The target was a Spo0E family sporulation regulatory protein-aspartic acid phosphatase from Anaerobacillus: MHRDLKNKKMLEEIETARKKMIQLAYENPLNSKEVVDASTKLDKLLNVYNNIDISKKAKTLVHS

The starting binder was an antibody Fv: VH: QITLKESGPTLVKPTQTLTLTCTFSGFSLSAGLVGVSWIRQPPGKALEWLASIWGEELEFNNPSLKSRLTVTKDTSKNQVVLTMTNMDPVDTATYYCARLLFLGGLVLVLDVWGQGTLVTVSS VL: DIQMTQSPSSLSTSVGDRVTITCRASQGISNNLAWYQQKPGKAPKLLIYAASTLQSGVASRFSGSGSGTDFTFTISSLQPEDVATYFCQQMRNIRTTFGQGTKLEIK

Here is the predicted structure of the unmutated complex.
Amino acid sequence: MHRDLKNKKMLEEIETARKKMIQLAYENPLNSKEVVDASTKLDKLLNVYNNIDISKKAKTLVHS
Amino acid sequence: QITLKESGPTLVKPTQTLTLTCTFSGFSLSAGLVGVSWIRQPPGKALEWLASIWGEELEFNNPSLKSRLTVTKDTSKNQVVLTMTNMDPVDTATYYCARLLFLGGLVLVLDVWGQGTLVTVSS
Amino acid sequence: DIQMTQSPSSLSTSVGDRVTITCRASQGISNNLAWYQQKPGKAPKLLIYAASTLQSGVASRFSGSGSGTDFTFTISSLQPEDVATYFCQQMRNIRTTFGQGTKLEIK
Repeated sequence: MHRDLKNKKMLEEIETARKKMIQLAYENPLNSKEVVDASTKLDKLLNVYNNIDISKKAKTLVHS
Repeated sequence: QITLKESGPTLVKPTQTLTLTCTFSGFSLSAGLVGVSWIRQPPGKALEWLASIWGEELEFNNPSLKSRLTVTKDTSKNQVVLTMTNMDPVDTATYYCARLLFLGGLVLVLDVWGQGTLVTVSS
Repeated sequence: DIQMTQSPSSLSTSVGDRVTITCRASQGISNNLAWYQQKPGKAPKLLIYAASTLQSGVASRFSGSGSGTDFTFTISSLQPEDVATYFCQQMRNIRTTFGQGTKLEIK
């Protein structure tokens, strides 16, 4: 698998956000501001990554 | 098909350490917002949450038992291991593992359970 | 911790009857409540989550309602295969607790 530095940084950011949300969900209600804000941040990161990842897959199919 | 199965000893002596393995298939702990929970049910009594492992590295234990519990994973397998020290006859129960998920709208569920394993601690 | 109190502890009724079981939480849990069916010697089976959402593959005679602290589970028309213990579970966060269960029998 060929890595892109930007893609690797984004995946690390997504994993950090996921861990943060889960840790907050241990201590706080799922409907708390803490958990909702963390989930929102994770959703935003995932939306950006999915758009980039789809674009890479399309380019890969063209070159293969 | 999502499945989970508990394995380990069915008889343990007081003071011994219990080690149970949950072997699962049809999902991965490295994907999305998925975890595994350990739950026990003493005969005729309510279910009690013991511990959860989330993803590959986040472990949470029931505070009432936290000094006795460890939950780990086998990095090469779809397995989660529960270790419980200083077993006592009151710990006699059926032990279950179950898949833990977030669903849309920030809802947590235990949607698929193993069949359970009865562990008897002899008095 | 949040305590879950179920009522009744046992219930004996006839095939075709409407069954109602309640759960009360010691503090607000929004809609973070699930209902399970457990037959003797078997694992719990998830029936309802988010208080009122029916799990895939579960018969439509099962339903749930409520939010906050007071929740109701209903079987609209009891069938012979519904003999089991039913219990609620709160999961307001990852630290979850369960009701003690309601044993359902047929007269």

The site comprised two helical stretches of the target and the loop between them, N28 to N31. Numbering is sequential along each chain; binder residues carry the prefix VH or VL, and unprefixed residues belong to the target.

At the start, VH L33, VH W54, VH L58 and VH F60 surrounded I22, and VH E57 formed a salt bridge with K19. In CDR-H3, VH F102 lay against M21 and L30, VH L106 against V35, V36 and S39, and VH L108 against L30. CDR-L3 recognized the target's main chain, with hydrogen bonds from VL R92 to L30, VL N93 to Y26 and VL I94 to A25. All structures and binding effects described here, however plausible, were computed rather than measured. Each mutant was compared with its parent, the best design up to that point.

VH G104→P, G105→T and V107→T together gave a predicted gain. Only VH T107 reached the target, grazing L30. Elsewhere, VH F102 gained contact with A25 and VL N93 packed against Y26, while VH L106 left V35. Replacing two flexible glycines may have steadied CDR-H3 in a useful shape. This mutant became the parent.

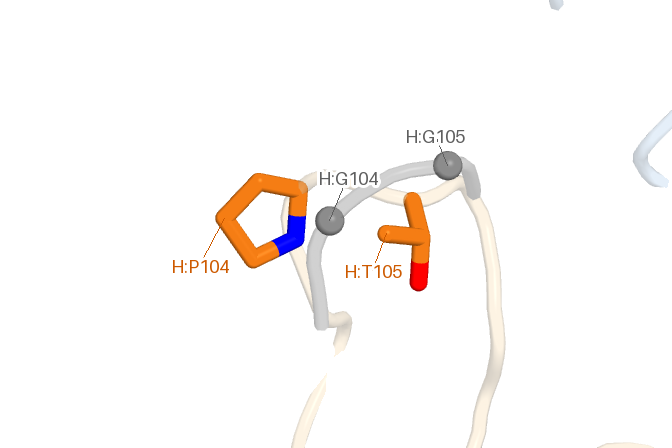
VH G104→P and G105→T, with old side chains gray and new ones orange; target residues, blue in close-ups, are here too distant to be drawn. Here and below, any dashes link polar atoms that lie close in one sampled model; a bond that most other predictions lack is treated as absent in the text.

Combining VH L106→M with VL R92→Y and R95→F brought a large predicted loss. The methionine exchanged V36 for M21 and V35, and the tyrosine preserved the contacts with P29 and L30. VL F95, however, no longer rested on Y26, which may suit a long, cationic arginine better than a rigid ring.

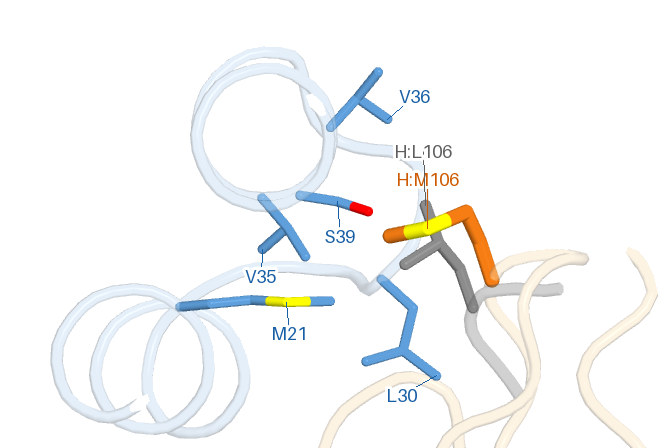
VH L106→M with target M21, L30, V35, V36 and S39.

VH G32→N and N61→D left predicted binding essentially unchanged, and the parent was kept. Both positions remained peripheral: the first brushed R18 and now L46, and the second brushed Y26.

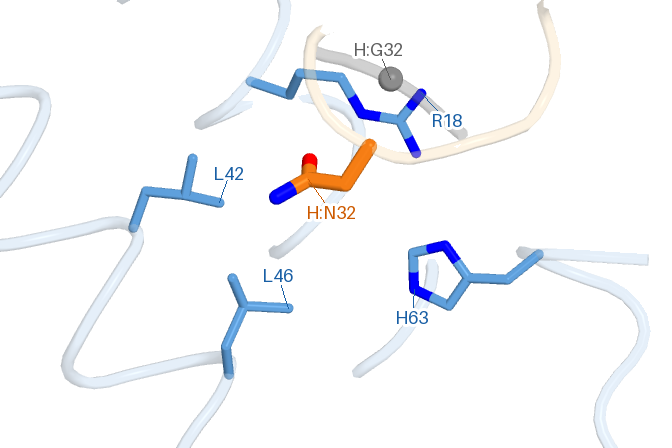
VH G32→N near target R18, L42, L46 and H63, with the parent overlaid on the new pose.

VH W54→F with F102→L was also predicted to be neutral and was not retained. The smaller ring still covered I22. VH L102 only skimmed M21 and L30, where phenylalanine had packed against both and A25, which suggested that an aromatic ring was dispensable there.

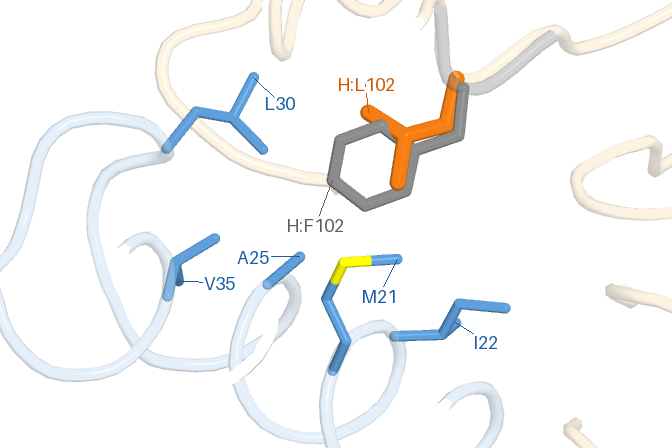
VH F102→L with target M21, I22, A25, L30 and V35.

VH F102→N and VL I94→Y were predicted to destabilize the complex severely. No reliable pose emerged. Asparagine would have put a polar amide among M21, A25 and L30, and tyrosine might have crowded the place where VL I94 bonded to the A25 backbone.

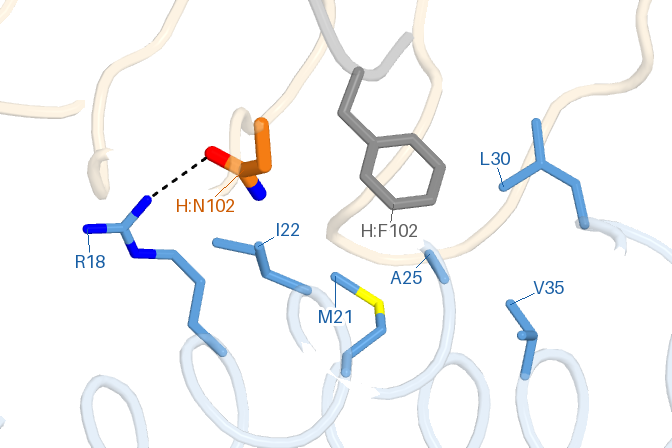
VH F102→N near target M21, I22, A25 and L30.

VH L33→I and T107→V made no appreciable predicted difference, so the parent stood. Packing at VH position 33 shifted from I22 to R18, while the restored valine grazed L30 as threonine had. Unless the two effects cancelled, the earlier gain probably owed more to the glycine replacements than to VH T107.

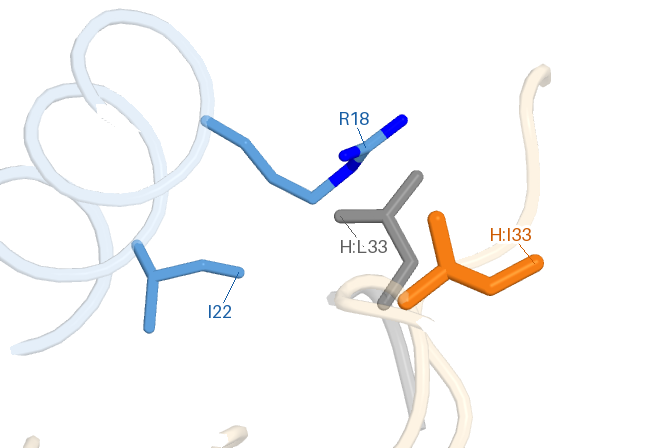
VH L33→I beside target R18 and I22.

VH L106→K with VL R92→F produced a large predicted loss, and the binder could not be placed with confidence. A charge where leucine had covered V36 and S39 was a plausible cause, although the removal of the arginine beside P29 could also have mattered.

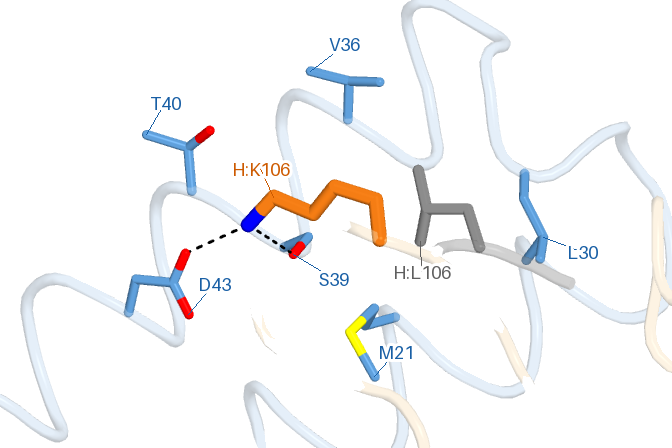
VH L106→K near target V36, S39, T40 and D43.

VH G35→A and F102→L were predicted to stabilize the complex, and both were carried forward. The contacts did not explain this: alanine made no lasting contact, and leucine kept M21 but gave up packing on A25 and L30. Since the same leucine had been neutral alongside VH W54→F, its partner seemed to matter. Alanine may have improved packing within the antibody.

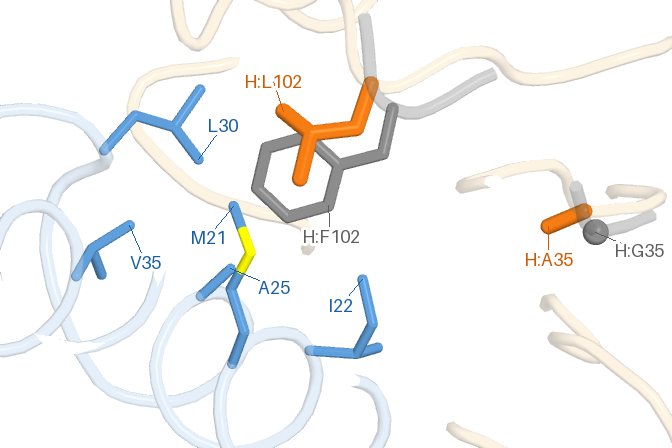
VH G35→A and F102→L with target M21, I22, A25, L30 and V35.

For VH L33→F and L102→W with VL R92→Y, the predicted loss was large. Tryptophan spread from M21 to I22, A25, L30 and V35, while phenylalanine traded R18 and I22 for D43 and L46. Tyrosine kept the arginine's contacts, and VL R95 gained a salt bridge with E27, but VH L106 lost S39. The larger rings may have touched more surface at the price of a strained fit.

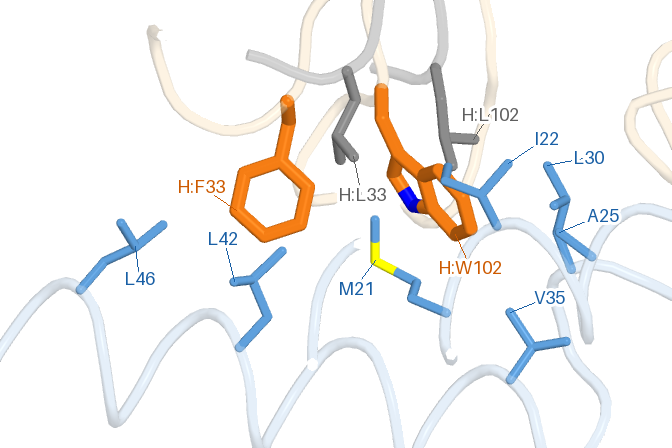
VH L33→F and L102→W with target M21, I22, A25, L30, V35, L42 and L46.

VH F60→M and L110→M yielded a predicted gain and gave the new parent. VH M60 met I22, Q23 and Y26, as the ring had, and VH M110 stayed out of the interface. VH L58 recovered Q23, and VH N61 recovered a backbone hydrogen bond to Y26. A flexible methionine may have let these neighbors settle, though neither mutation was tested alone.

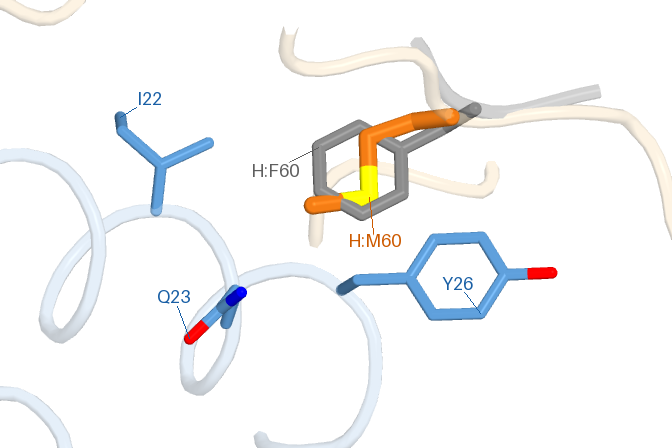
VH F60→M against target I22, Q23 and Y26.

VH L58→F with VL N93→H was predicted to destabilize the complex strongly. Phenylalanine retained K19, I22 and Q23, but histidine exchanged the hydrogen bond to the Y26 backbone for glancing contacts. The ring probably could not reproduce the geometry of the small amide.

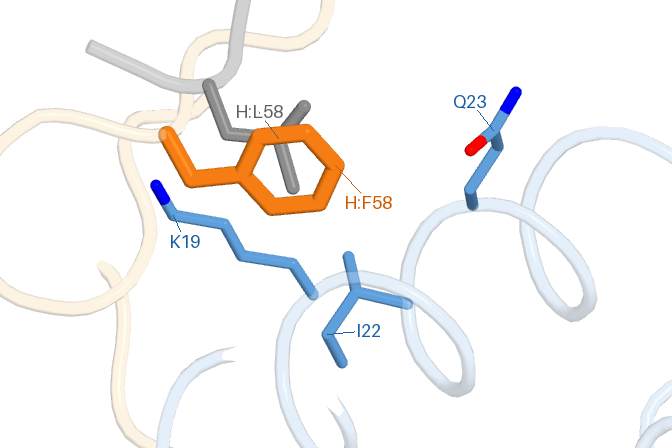
VH L58→F against target K19, I22 and Q23.

VH N61→I and L108→V led to a predicted loss. The backbone hydrogen bond to Y26 and the packing on L30 both survived, although VL I94 lost I22. The shorter valine may have filled its space less well, but the contacts gave no clear cause.

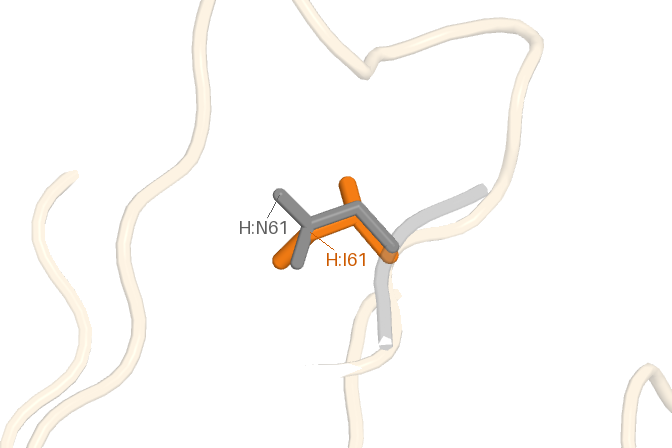
VH N61→I, with no target residue near enough to be drawn.

The mutant bearing VH L102→E and L108→I with VL R92→L showed a large predicted loss. The latter two positions kept their contacts, but glutamate only brushed M21 and S39, and VL N93 lost its bond to Y26. A carboxylate is costly to strip of water and was probably ill suited to the nonpolar surface at M21.

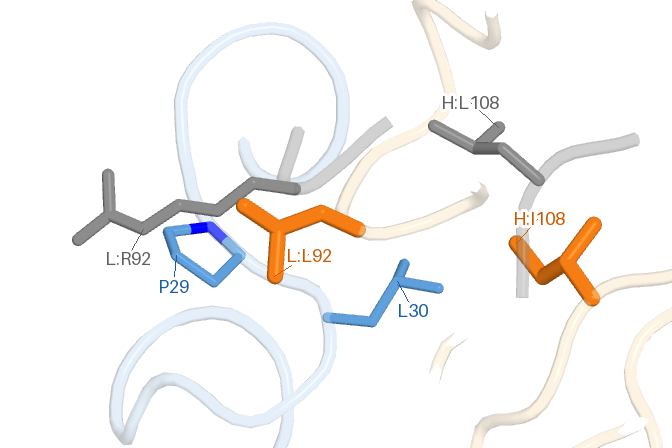
VL R92→L and VH L108→I beside target P29 and L30.

VL M91→P and N93→L were predicted to be highly destabilizing, and no trustworthy pose was found. Leucine had no side-chain group to bond with the Y26 backbone. Proline, replacing a residue that had scarcely reached L30, may also have distorted CDR-L3.

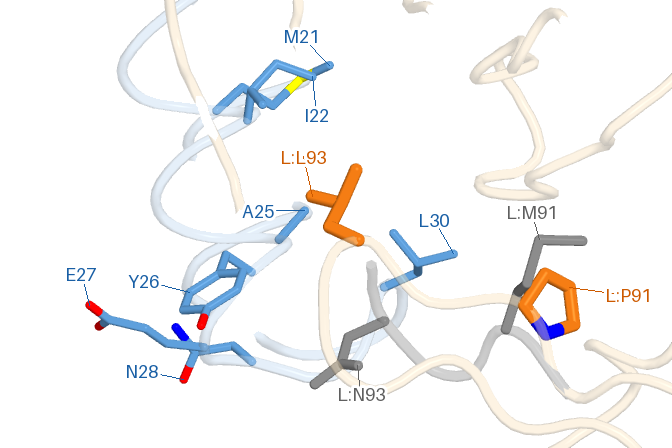
VL M91→P and N93→L overlaid on the parent's pose, near target A25, Y26, N28 and L30.

VL R92→Y with N93→M gave a predicted loss. Tyrosine added packing and a hydrogen bond at N31, whereas methionine lay against N28 and P29 instead of bonding to Y26, and VH L102 lost M21. The new contacts apparently did not repay those surrendered.

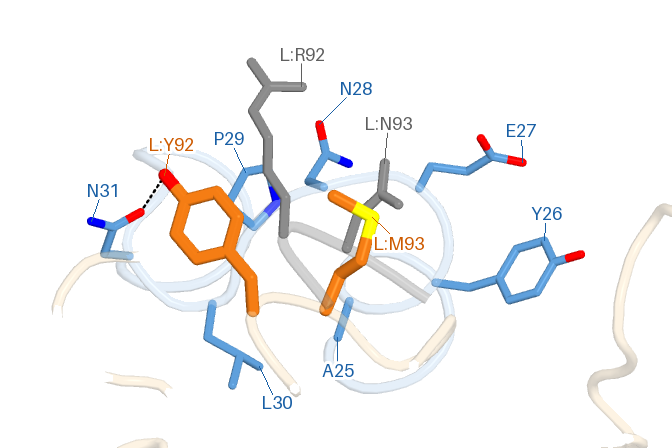
VL R92→Y and N93→M along target residues A25 to N31.

VH L108→F and VL N93→D were predicted to destabilize the complex. Phenylalanine still met L30, but VH L102 shifted from M21 to L30, and aspartate lost the Y26 hydrogen bond. Aspartate has the shape of asparagine without its amide donor, so donation to a backbone carbonyl may have been the missing feature.

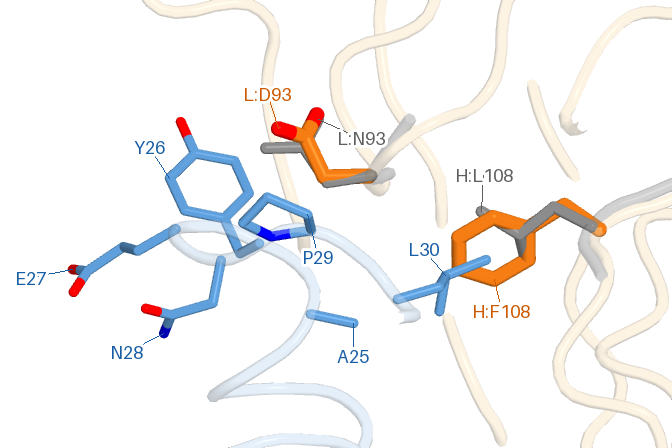
VL N93→D and VH L108→F along target residues A25 to L30.

With VH G32→Y and W54→R, the predicted loss was severe and the pose uncertain. Arginine put a charge where tryptophan had covered I22, and tyrosine added bulk near R18. Either could have disrupted the fit; the milder asparagine and phenylalanine, respectively, had been tolerated at these positions.

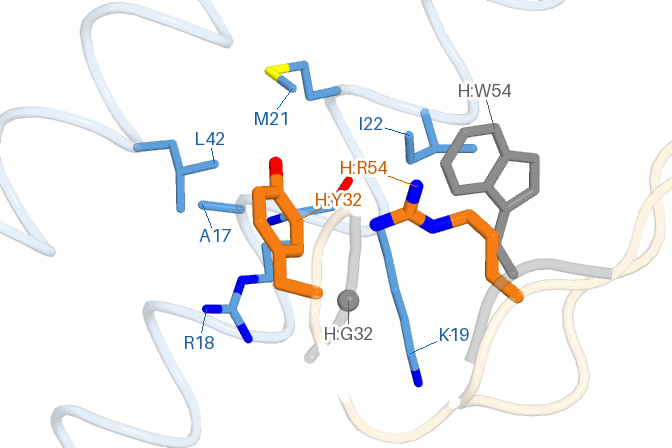
VH G32→Y and W54→R overlaid on the parent's pose, near target R18, K19, M21 and I22.

VH L108→F with VL R92→E and R95→N caused a large predicted loss. The first two positions held their contacts, but VL N95 lost both the arginine's packing on Y26 and its hydrogen bond to that backbone. VL N93 also released Y26, and VL I94 left I22, suggesting that much of CDR-L3 had loosened.

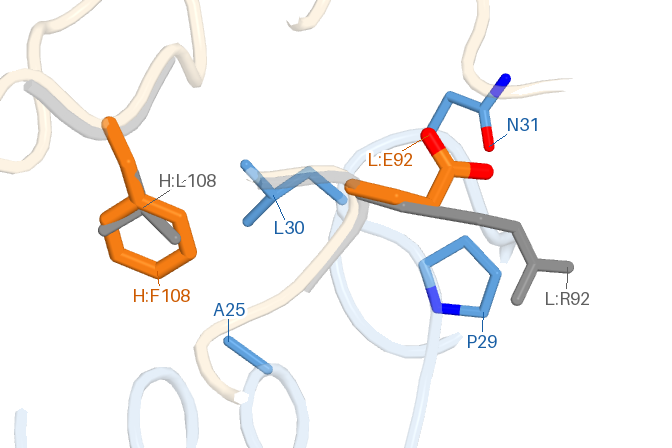
VL R92→E and VH L108→F near target A25, P29, L30 and N31.

The best design overall carried VH G35→A, F60→M, F102→L, G104→P, G105→T, V107→T and L110→M, with VL unchanged. It showed a large predicted gain over the start, and its interface was modelled with moderate confidence.

Its sequence was: VH: QITLKESGPTLVKPTQTLTLTCTFSGFSLSAGLVAVSWIRQPPGKALEWLASIWGEELEMNNPSLKSRLTVTKDTSKNQVVLTMTNMDPVDTATYYCARLLLLPTLTLVMDVWGQGTLVTVSS VL: DIQMTQSPSSLSTSVGDRVTITCRASQGISNNLAWYQQKPGKAPKLLIYAASTLQSGVASRFSGSGSGTDFTFTISSLQPEDVATYFCQQMRNIRTTFGQGTKLEIK

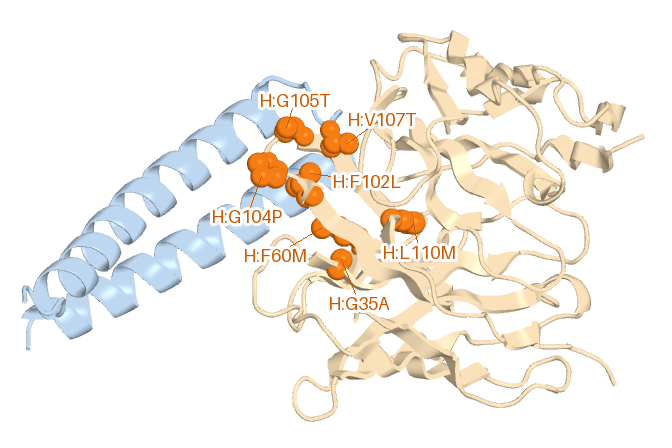
The final complex, with the target pale blue, the binder pale orange and side chains that differ from the start as orange spheres.

The predictions favored nonpolar side chains over the target's hydrophobic face: VH L33, VH L58, VH M60 and an aromatic at VH position 54 around I22, with VH L102 on M21, VH L106 on V35 and V36, and VH L108 on L30. VH E57 paired with K19, though it was never varied. All three gains included positions with no steady target contact, and two involved replacing glycine, so the residues shaping the loops deserved attention too.

From A25 to L30, the predictions favored the original CDR-L3: VL R92 and VL I94 for packing and main-chain hydrogen bonds, a small amide at VL N93 and an arginine at VL R95 to engage Y26. Every mutant that altered this loop showed a predicted loss, although none isolated a single mutation. With the same caveat, the changes to avoid were polar or charged side chains at VH positions 54, 102 and 106, enlarging VH positions 33 and 102 together, and trading a hydrogen bond to the target's backbone for extra surface contact.